# Engineering a nanobody against a Fusarium cyanovirin-N domain protein

The target was a cyanovirin-N domain-containing protein from Fusarium, possibly a single domain of it.

Target sequence: MHVSSTLLLPLSLVAFSSALRTGCRDGEVAVGTWQTCTLGDPRGGPSCGDLHATIYANDCGMISYSRNEGDICDVDGGWPSGYGLRCDNNNPSIAYTTGGNFGNCYRKGTNCSPIPFTHYYASWCCSRL

Starting nanobody, numbered sequentially rather than by an antibody scheme: QVQLVESGGGSVQAGGSLRLSCAASGSTSSIKLMGWFRQAPGKEREGVAALTTSDGKTYYANSVKGRFTVSLDNAKNTVYLQMNSLKPEDTALYYCAAVALDLREDGYYPPESYWGQGTQVTVSA

The two are predicted to dock like this:
């Protein structure tokens, strides 16, 4: 019978693409790292690549990352125009995005990685300034 | 954009063999990692086998070492999983997966992942 294909709104697609959250508050961004890992298991997988400093949305989507290798406050440049991190005392203090700046950062660790062969780790939350 | 199309799943008795294929199409030059995951009912998805496209190094979960072989045909952009000596515990939905990385300075290229639709492998005792 001609069923309207409203169930085309495939819960399976939506659920898997955004199942994780950073645990930051609404309106905050997260700051952390991403890296490649074989077999997708960061806790002891065979090998992982170098870290890239990263800014995450609350649904674990990447807002931006530095193309240069380095942990959050060790990275030297490599951000797209309008994005970046400022660090004070080796801690993130401001995350810059084209949609606004975020500060008052606090620690909050969350594994954000739904993508195969990667480890996305959010380790700070920052509030809109 | 990358599309992954899987084939080769099916039912087989324990001790048998199957060969899964995953053809990649689209903008495949930026793919850096390819491989296979599986998910059995009630279990978390697990990595099975992977390779890096630059040097062809392969990696295997301990549970499949010596029985499964992952390989890549660069001319066809197709990754294979040869599964030998299959056991009932290999029963799962098998997914092909790829990650594309483009770190060029002249644009913004977030890491992208691609998944096949999954193909069922059923191994009866």

None of these binders was made or assayed, and all structures and effects on binding are computed predictions.

## CDR3 along target W34, P80 and P116

The first variant, L101F+Y108N, scored far above the starting design. Both positions lay in CDR3, the binder's third antigen-binding loop. L101 had rested against target W34, and the larger, aromatic F101 covered both W34 and T36 on the same strand. At position 108, the smaller asparagine kept the contact that tyrosine had made with target P80. Nearby, binder L103 reached target H52, and binder D106 met target P80 and formed a salt bridge with target R67, while binder Y109 lost its backbone hydrogen bond to target Y65. Fuller coverage of the strand may have helped, but this comparison could not divide the credit. Both substitutions were carried forward.

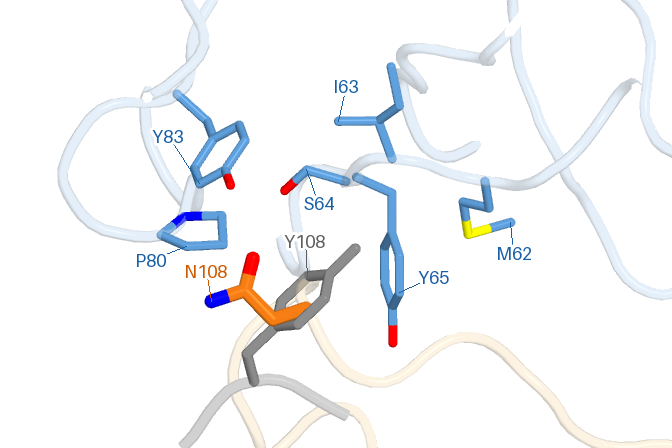
Y108N near target M62, Y65, P80 and Y83, with the old side chain in gray, the new one in orange and target residues in blue. Only one of the repeated predictions is pictured each time, with dashes for its possible hydrogen bonds; the description keeps to bonds found in a majority of the models.

The reversion N108Y was predicted to bind worse than the best design so far. Tyrosine touched more of the target, lying against Y65, R67 and P80 and hydrogen bonding to the Y65 backbone. Binder E105 and Y109 also regained their original partners. However, the binder's D106 lost its salt bridge, and its F37 and Y59 lost contact with target L39. The bulky ring may have gained local contacts at the expense of the fit elsewhere. N108 was retained.

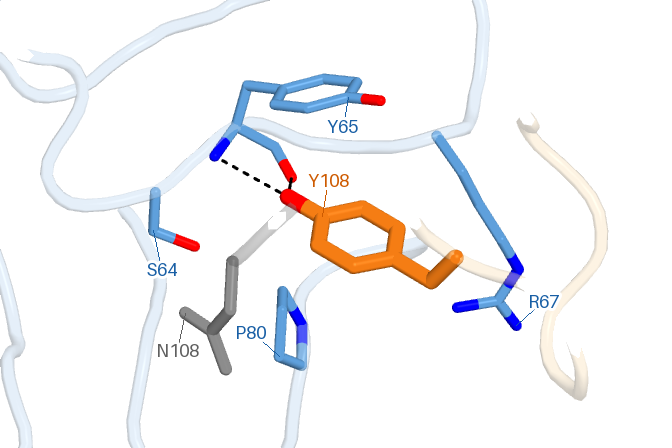
N108Y beside target S64, Y65, R67 and P80, with the old binder laid onto the new pose.

V99T, early in CDR3, scored about level with the best design so far. Valine had contacted target F117 and T118. Threonine, similar in shape but bearing a hydroxyl, kept F117, gave up T118 and hydrogen bonded to the backbone of target P116. The binder's Y109 hydrogen bond returned and its D106 salt bridge disappeared. Gains and losses apparently balanced, and the substitution was not adopted.

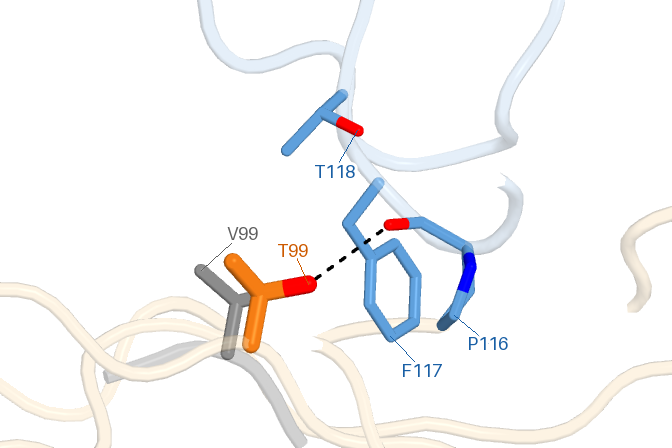
V99T beside target P116, F117 and T118.

P111E was predicted to be very harmful. This CDR3 proline had sat against target W34 and M62, whereas the variant could not be placed reliably on the target. Proline both restrains the backbone and offers a compact nonpolar surface. A flexible, charged glutamate does neither, which probably made it a poor partner for tryptophan and methionine.

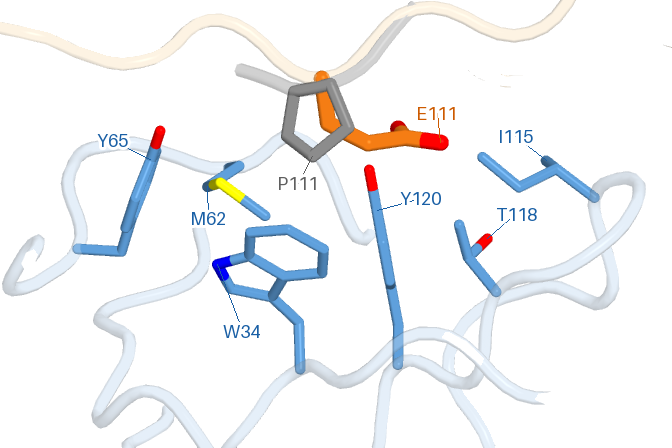
P111E near target W34, M62, Y65 and I115, with the variant laid onto the earlier design's pose.

## The three CDRs around target T38, F117 and M62

Y59R+A98L scored far below the best design so far. Y59, in CDR2, had lain against target loop residues T38, L39 and S47, while A98, in CDR3, only grazed target P116 and F117. No dependable binding geometry emerged for the variant. Arginine may have been a poor replacement for the flat ring, or leucine may have crowded the base of CDR3, but the two effects could not be separated.

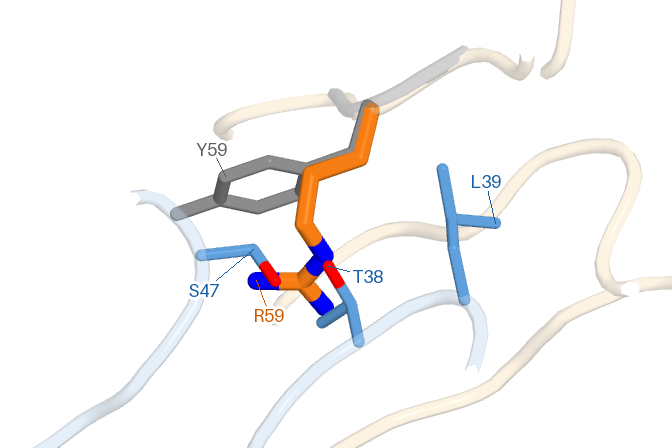
Y59R near target T38, L39 and S47, with the variant laid onto the earlier design's pose.

Predicted binding was also much worse for M34E+N108A. The binder's M34, in CDR1, had made only marginal contact with target F117, and N108 had rested on target P80. The variant's placement was uncertain. The side chain at binder position 34 usually points into the nanobody core, so a charge there might have disturbed the fold. Loss of the N108 amide could also have contributed.

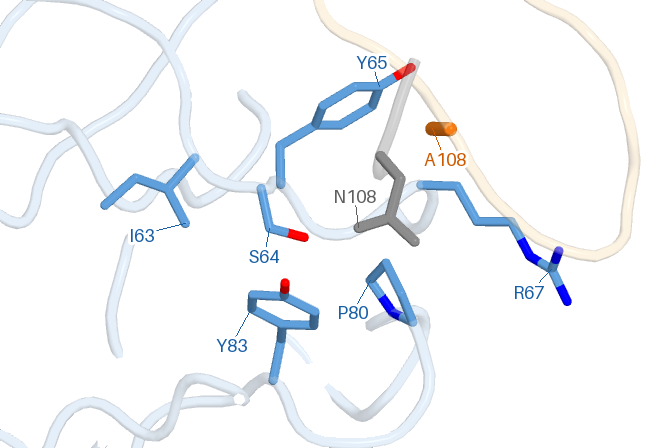
N108A near target Y65, R67, P80 and Y83, with the variant superimposed on the earlier design's pose.

The pair L33Q+Y114R was predicted to be strongly harmful. L33, in CDR1, had spanned target T36, T38 and F117, whereas Y114, in CDR3, scarcely reached target P116. The modelled complex was too uncertain to show new contacts. A polar amide in place of a well-engaged leucine was a plausible cause, although the new arginine could not be excluded.

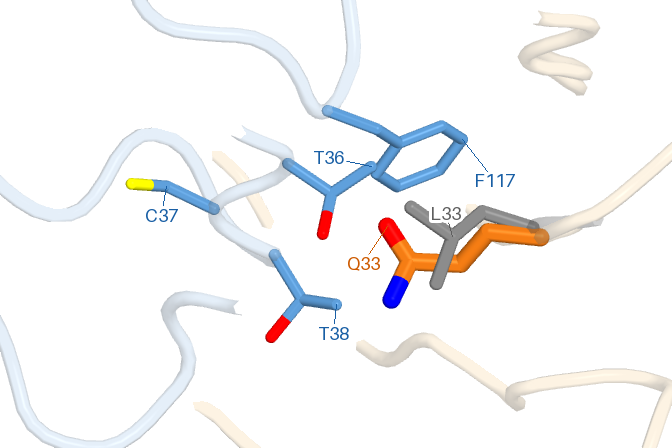
L33Q near target T36, C37, T38 and F117, with the variant laid onto the earlier design's pose.

With A98P+E105R, the binder scored far below the best design so far. Both CDR3 residues had been peripheral, A98 brushing target P116 and F117 and E105 brushing target R67. Those light contacts did not explain why the variant lacked a well-defined binding mode. Proline might have distorted the backbone at the base of the loop, or arginine might have been repelled by target R67.

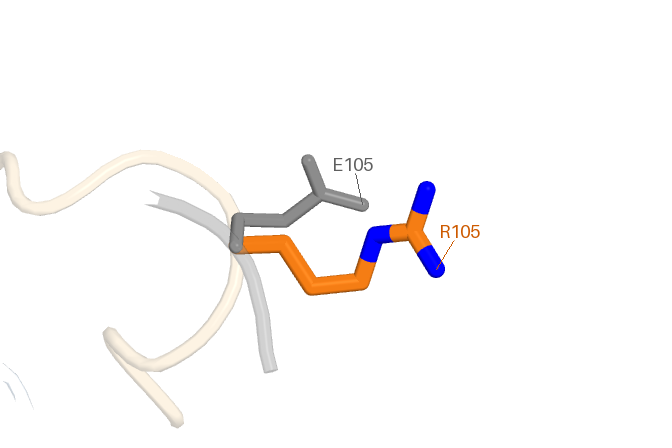
E105R with the variant laid onto the earlier design's pose, where no target residue is close enough to be drawn.

P110L+P111V was predicted to bind much worse. Both CDR3 prolines had contacted target M62, and P111 also met target W34. The replacements were nonpolar, yet no reliable complex resulted, suggesting that this stretch needed the shape or stiffness of proline as well as hydrophobicity. L101F+Y108N remained the best design so far.

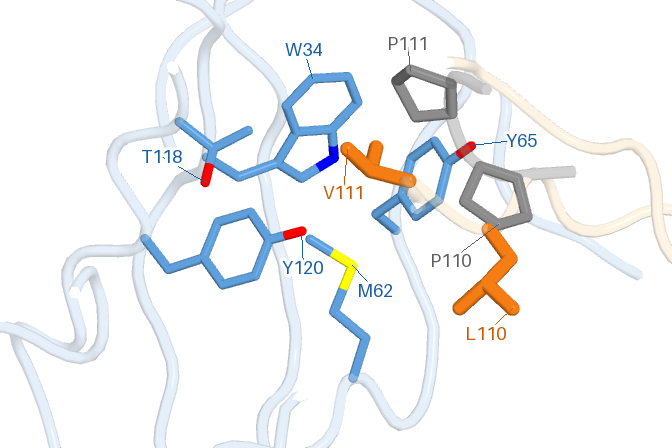
P110L+P111V near target W34, M62, Y65, T118 and Y120.

## CDR3 beside target I115 and W34

S113G scored far above the best design so far. Serine, late in CDR3, had pressed against target I115 and P116, and glycine only skimmed them. Binder Y109 recovered its backbone hydrogen bond to target Y65, while binder V99 lost target T118 and the D106 salt bridge disappeared. Much the same exchange had accompanied V99T without benefit, so these contacts did not account for the gain. Glycine may have relieved crowding or allowed a backbone conformation less accessible to serine. S113G was carried forward with L101F+Y108N.

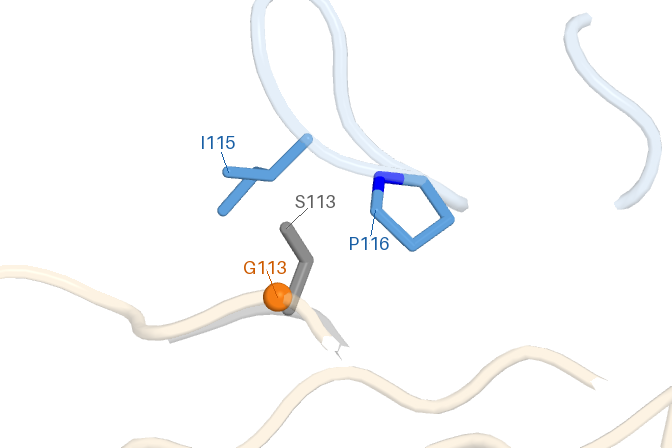
S113G beside target I115 and P116.

P111E, repeated in the design containing G113, was again predicted to be very harmful. Proline had still been seated against target W34 and M62, and glutamate again left the binder without a convincing placement. The nearby glycine evidently had not made this substitution tolerable.

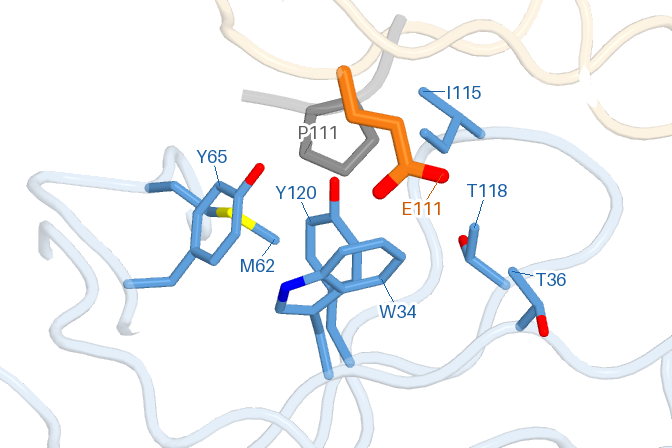
P111E near target W34, T36, M62 and I115, with the variant superimposed on the earlier design's pose.

The single substitution F101A gave far worse predicted binding. Phenylalanine had covered target W34 and T36, but alanine held no persistent contact with the target. Binder L33 also lost target T36, and binder D106 lost target P80. The ring therefore seemed both to supply its own contact surface and to help seat other parts of the binder.

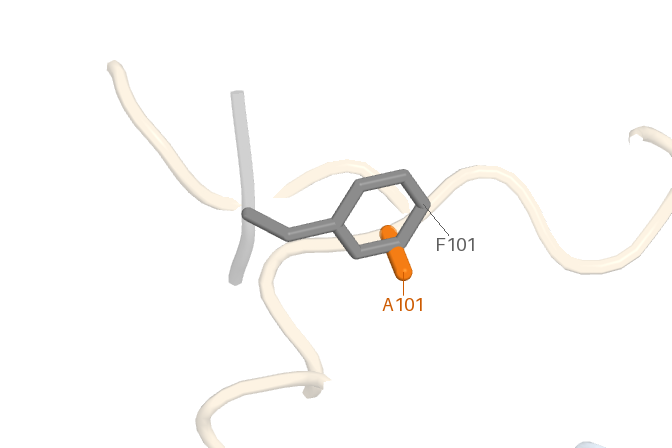
F101A with the old binder laid onto the new pose, where no target residue is close enough to be drawn.

## The base and middle of CDR3

A97R+G107P scored far below the best design so far. A97 had been tucked against target P116 and F117, and G107 had passed lightly over target I63, S64, Y65 and P80. The variant had no trustworthy bound arrangement. A long, charged arginine may not have fitted the space occupied by alanine, and proline may have blocked a turn that glycine allowed.

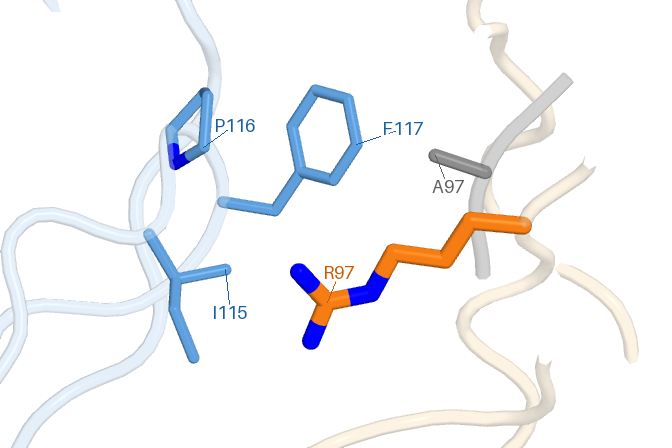
A97R beside target I115, P116 and F117.

A98V+G107W was predicted to bind much worse. Alanine had made only glancing contact with target P116 and F117, as had glycine with the target's I63 to Y65 strand and P80. With both enlarged, the binder's position became uncertain. One or both sites may have needed a small residue, since light contact with a target does not guarantee room for a larger side chain.

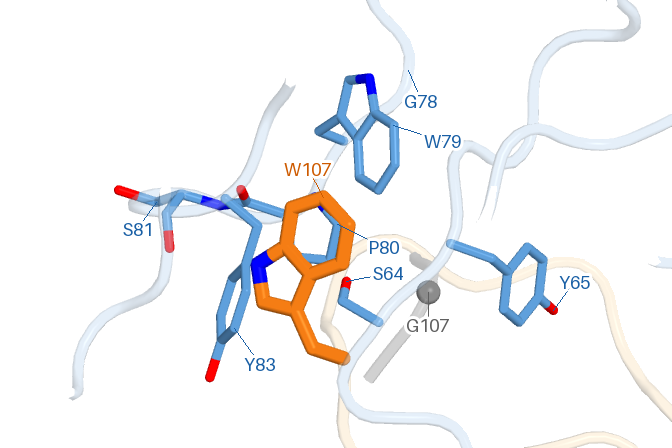
G107W near target S64, Y65, W79, P80 and Y83, with the variant laid onto the earlier design's pose.

On its own, P111A was predicted to be highly harmful. The proline's contacts with target W34 and M62 gave way to a poorly defined complex. Because alanine is small and neutral, charge alone was unlikely to explain the earlier glutamate results. Loss of the proline ring, with its shape and backbone restraint, fitted every variant at this position.

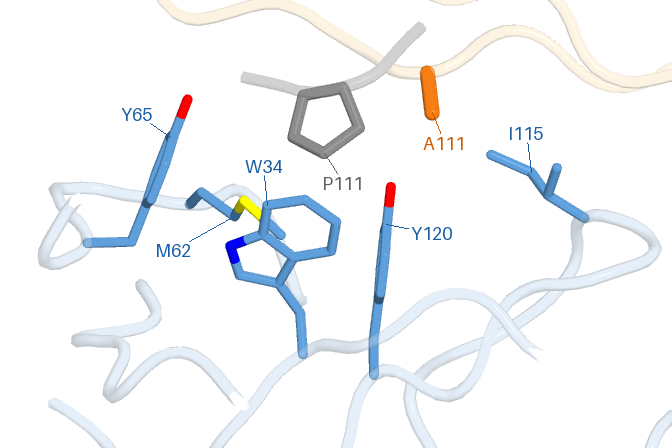
P111A near target W34, M62, Y65, I115 and Y120.

The combination V99T+N108Y scored far below the best design so far. V99 had contacted target F117 and N108 target P80, but no contacts could be assigned with confidence to their replacements. Before S113G, V99T alone had been predicted to be harmless and N108Y alone harmful, though less severely than this pair. The larger loss could have arisen from combining them or from the glycine background.

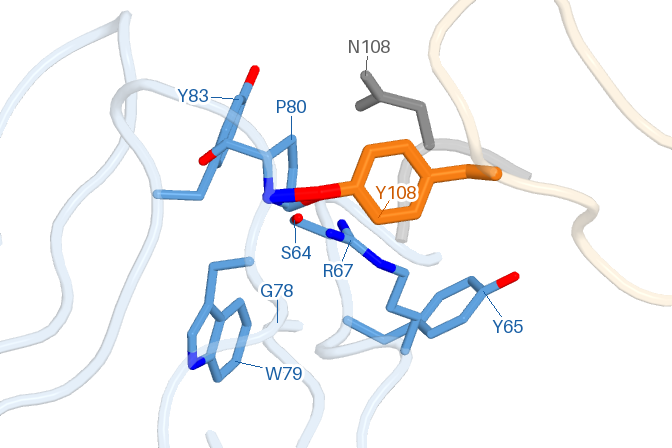
N108Y near target Y65, R67, W79, P80 and Y83.

## CDR3 across target H52 and W34

L103Y+E105R was predicted to be harmless, scoring about the same as the best design so far. L103 had lain against target H52 and Y65. Tyrosine kept both, reached target W34 and hydrogen bonded to H52, while R105, like the glutamate before it, hardly engaged target R67. Binder P111 gained target I115, and binder Y59 lost target S47. The added contacts brought no net advantage, and the pair was not adopted. Tolerance of R105 here suggested that A98P had been the main liability in A98P+E105R, although the backgrounds differed.

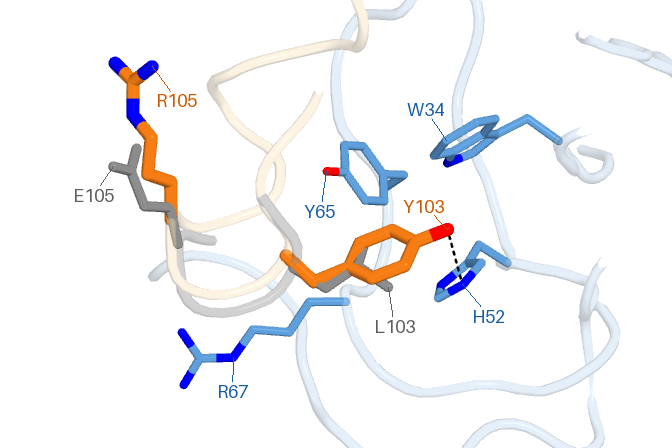
L103Y+E105R near target W34, H52, Y65 and R67.

F101G scored far below the best design so far. The ring's contacts with target W34 and T36 vanished, and glycine formed no lasting ones. Binder L33 again lost target T36 and binder D106 lost target P80, while binder L103 shifted from target H52 to T36. Together with F101A, this pointed to a need for a large nonpolar side chain at position 101.

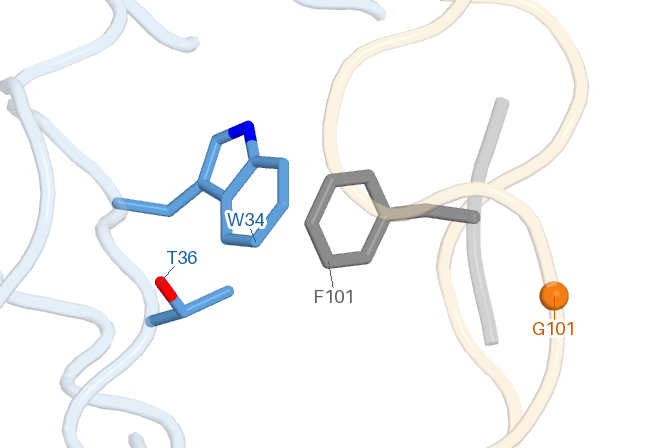
F101G beside target W34 and T36.

## The whole interface

The best design overall was L101F+Y108N+S113G. It was predicted to bind far better than the starting nanobody, and its interface was modelled with confidence.

Final sequence: QVQLVESGGGSVQAGGSLRLSCAASGSTSSIKLMGWFRQAPGKEREGVAALTTSDGKTYYANSVKGRFTVSLDNAKNTVYLQMNSLKPEDTALYYCAAVAFDLREDGNYPPEGYWGQGTQVTVSA

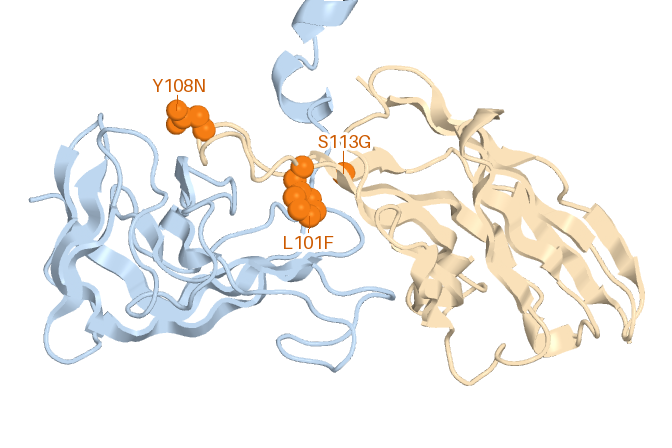
The final complex, with the target in pale blue, the binder in pale orange and the side chains that differ from the start as orange spheres.

The predictions favored a largely nonpolar interface centered on CDR3. The clearest requirements were a large hydrophobic residue at binder position 101, here phenylalanine against target W34 and T36, and proline at 111 against target W34 and M62. Smaller residues were preferred at two other binder sites: asparagine over tyrosine at 108, beside target P80, and glycine over serine at 113, beside target I115 and P116.

The binder's L33, F37, A50, A97, V99 and W115 surrounded the target's P116 and F117, and binder Y59 covered target T38, L39 and S47. The predictions favored keeping this surface, with the caveat that L33, Y59 and A97 were changed only in pairs and F37, A50 and W115 were never varied. Binder positions 103 and 105 showed some latitude, as did 99 in one background.

The predictions argued most directly against shrinking F101 to alanine or glycine and against replacing P111. On the weaker evidence of paired substitutions, they also disfavored bulk or proline at binder positions 98 and 107, and polar or charged replacements at 33, 34 and 97. Extra hydrogen bonds did not reliably improve predicted binding, and the best design did without the salt bridge to target R67, so shape and loop conformation appeared to matter more than added polar contacts.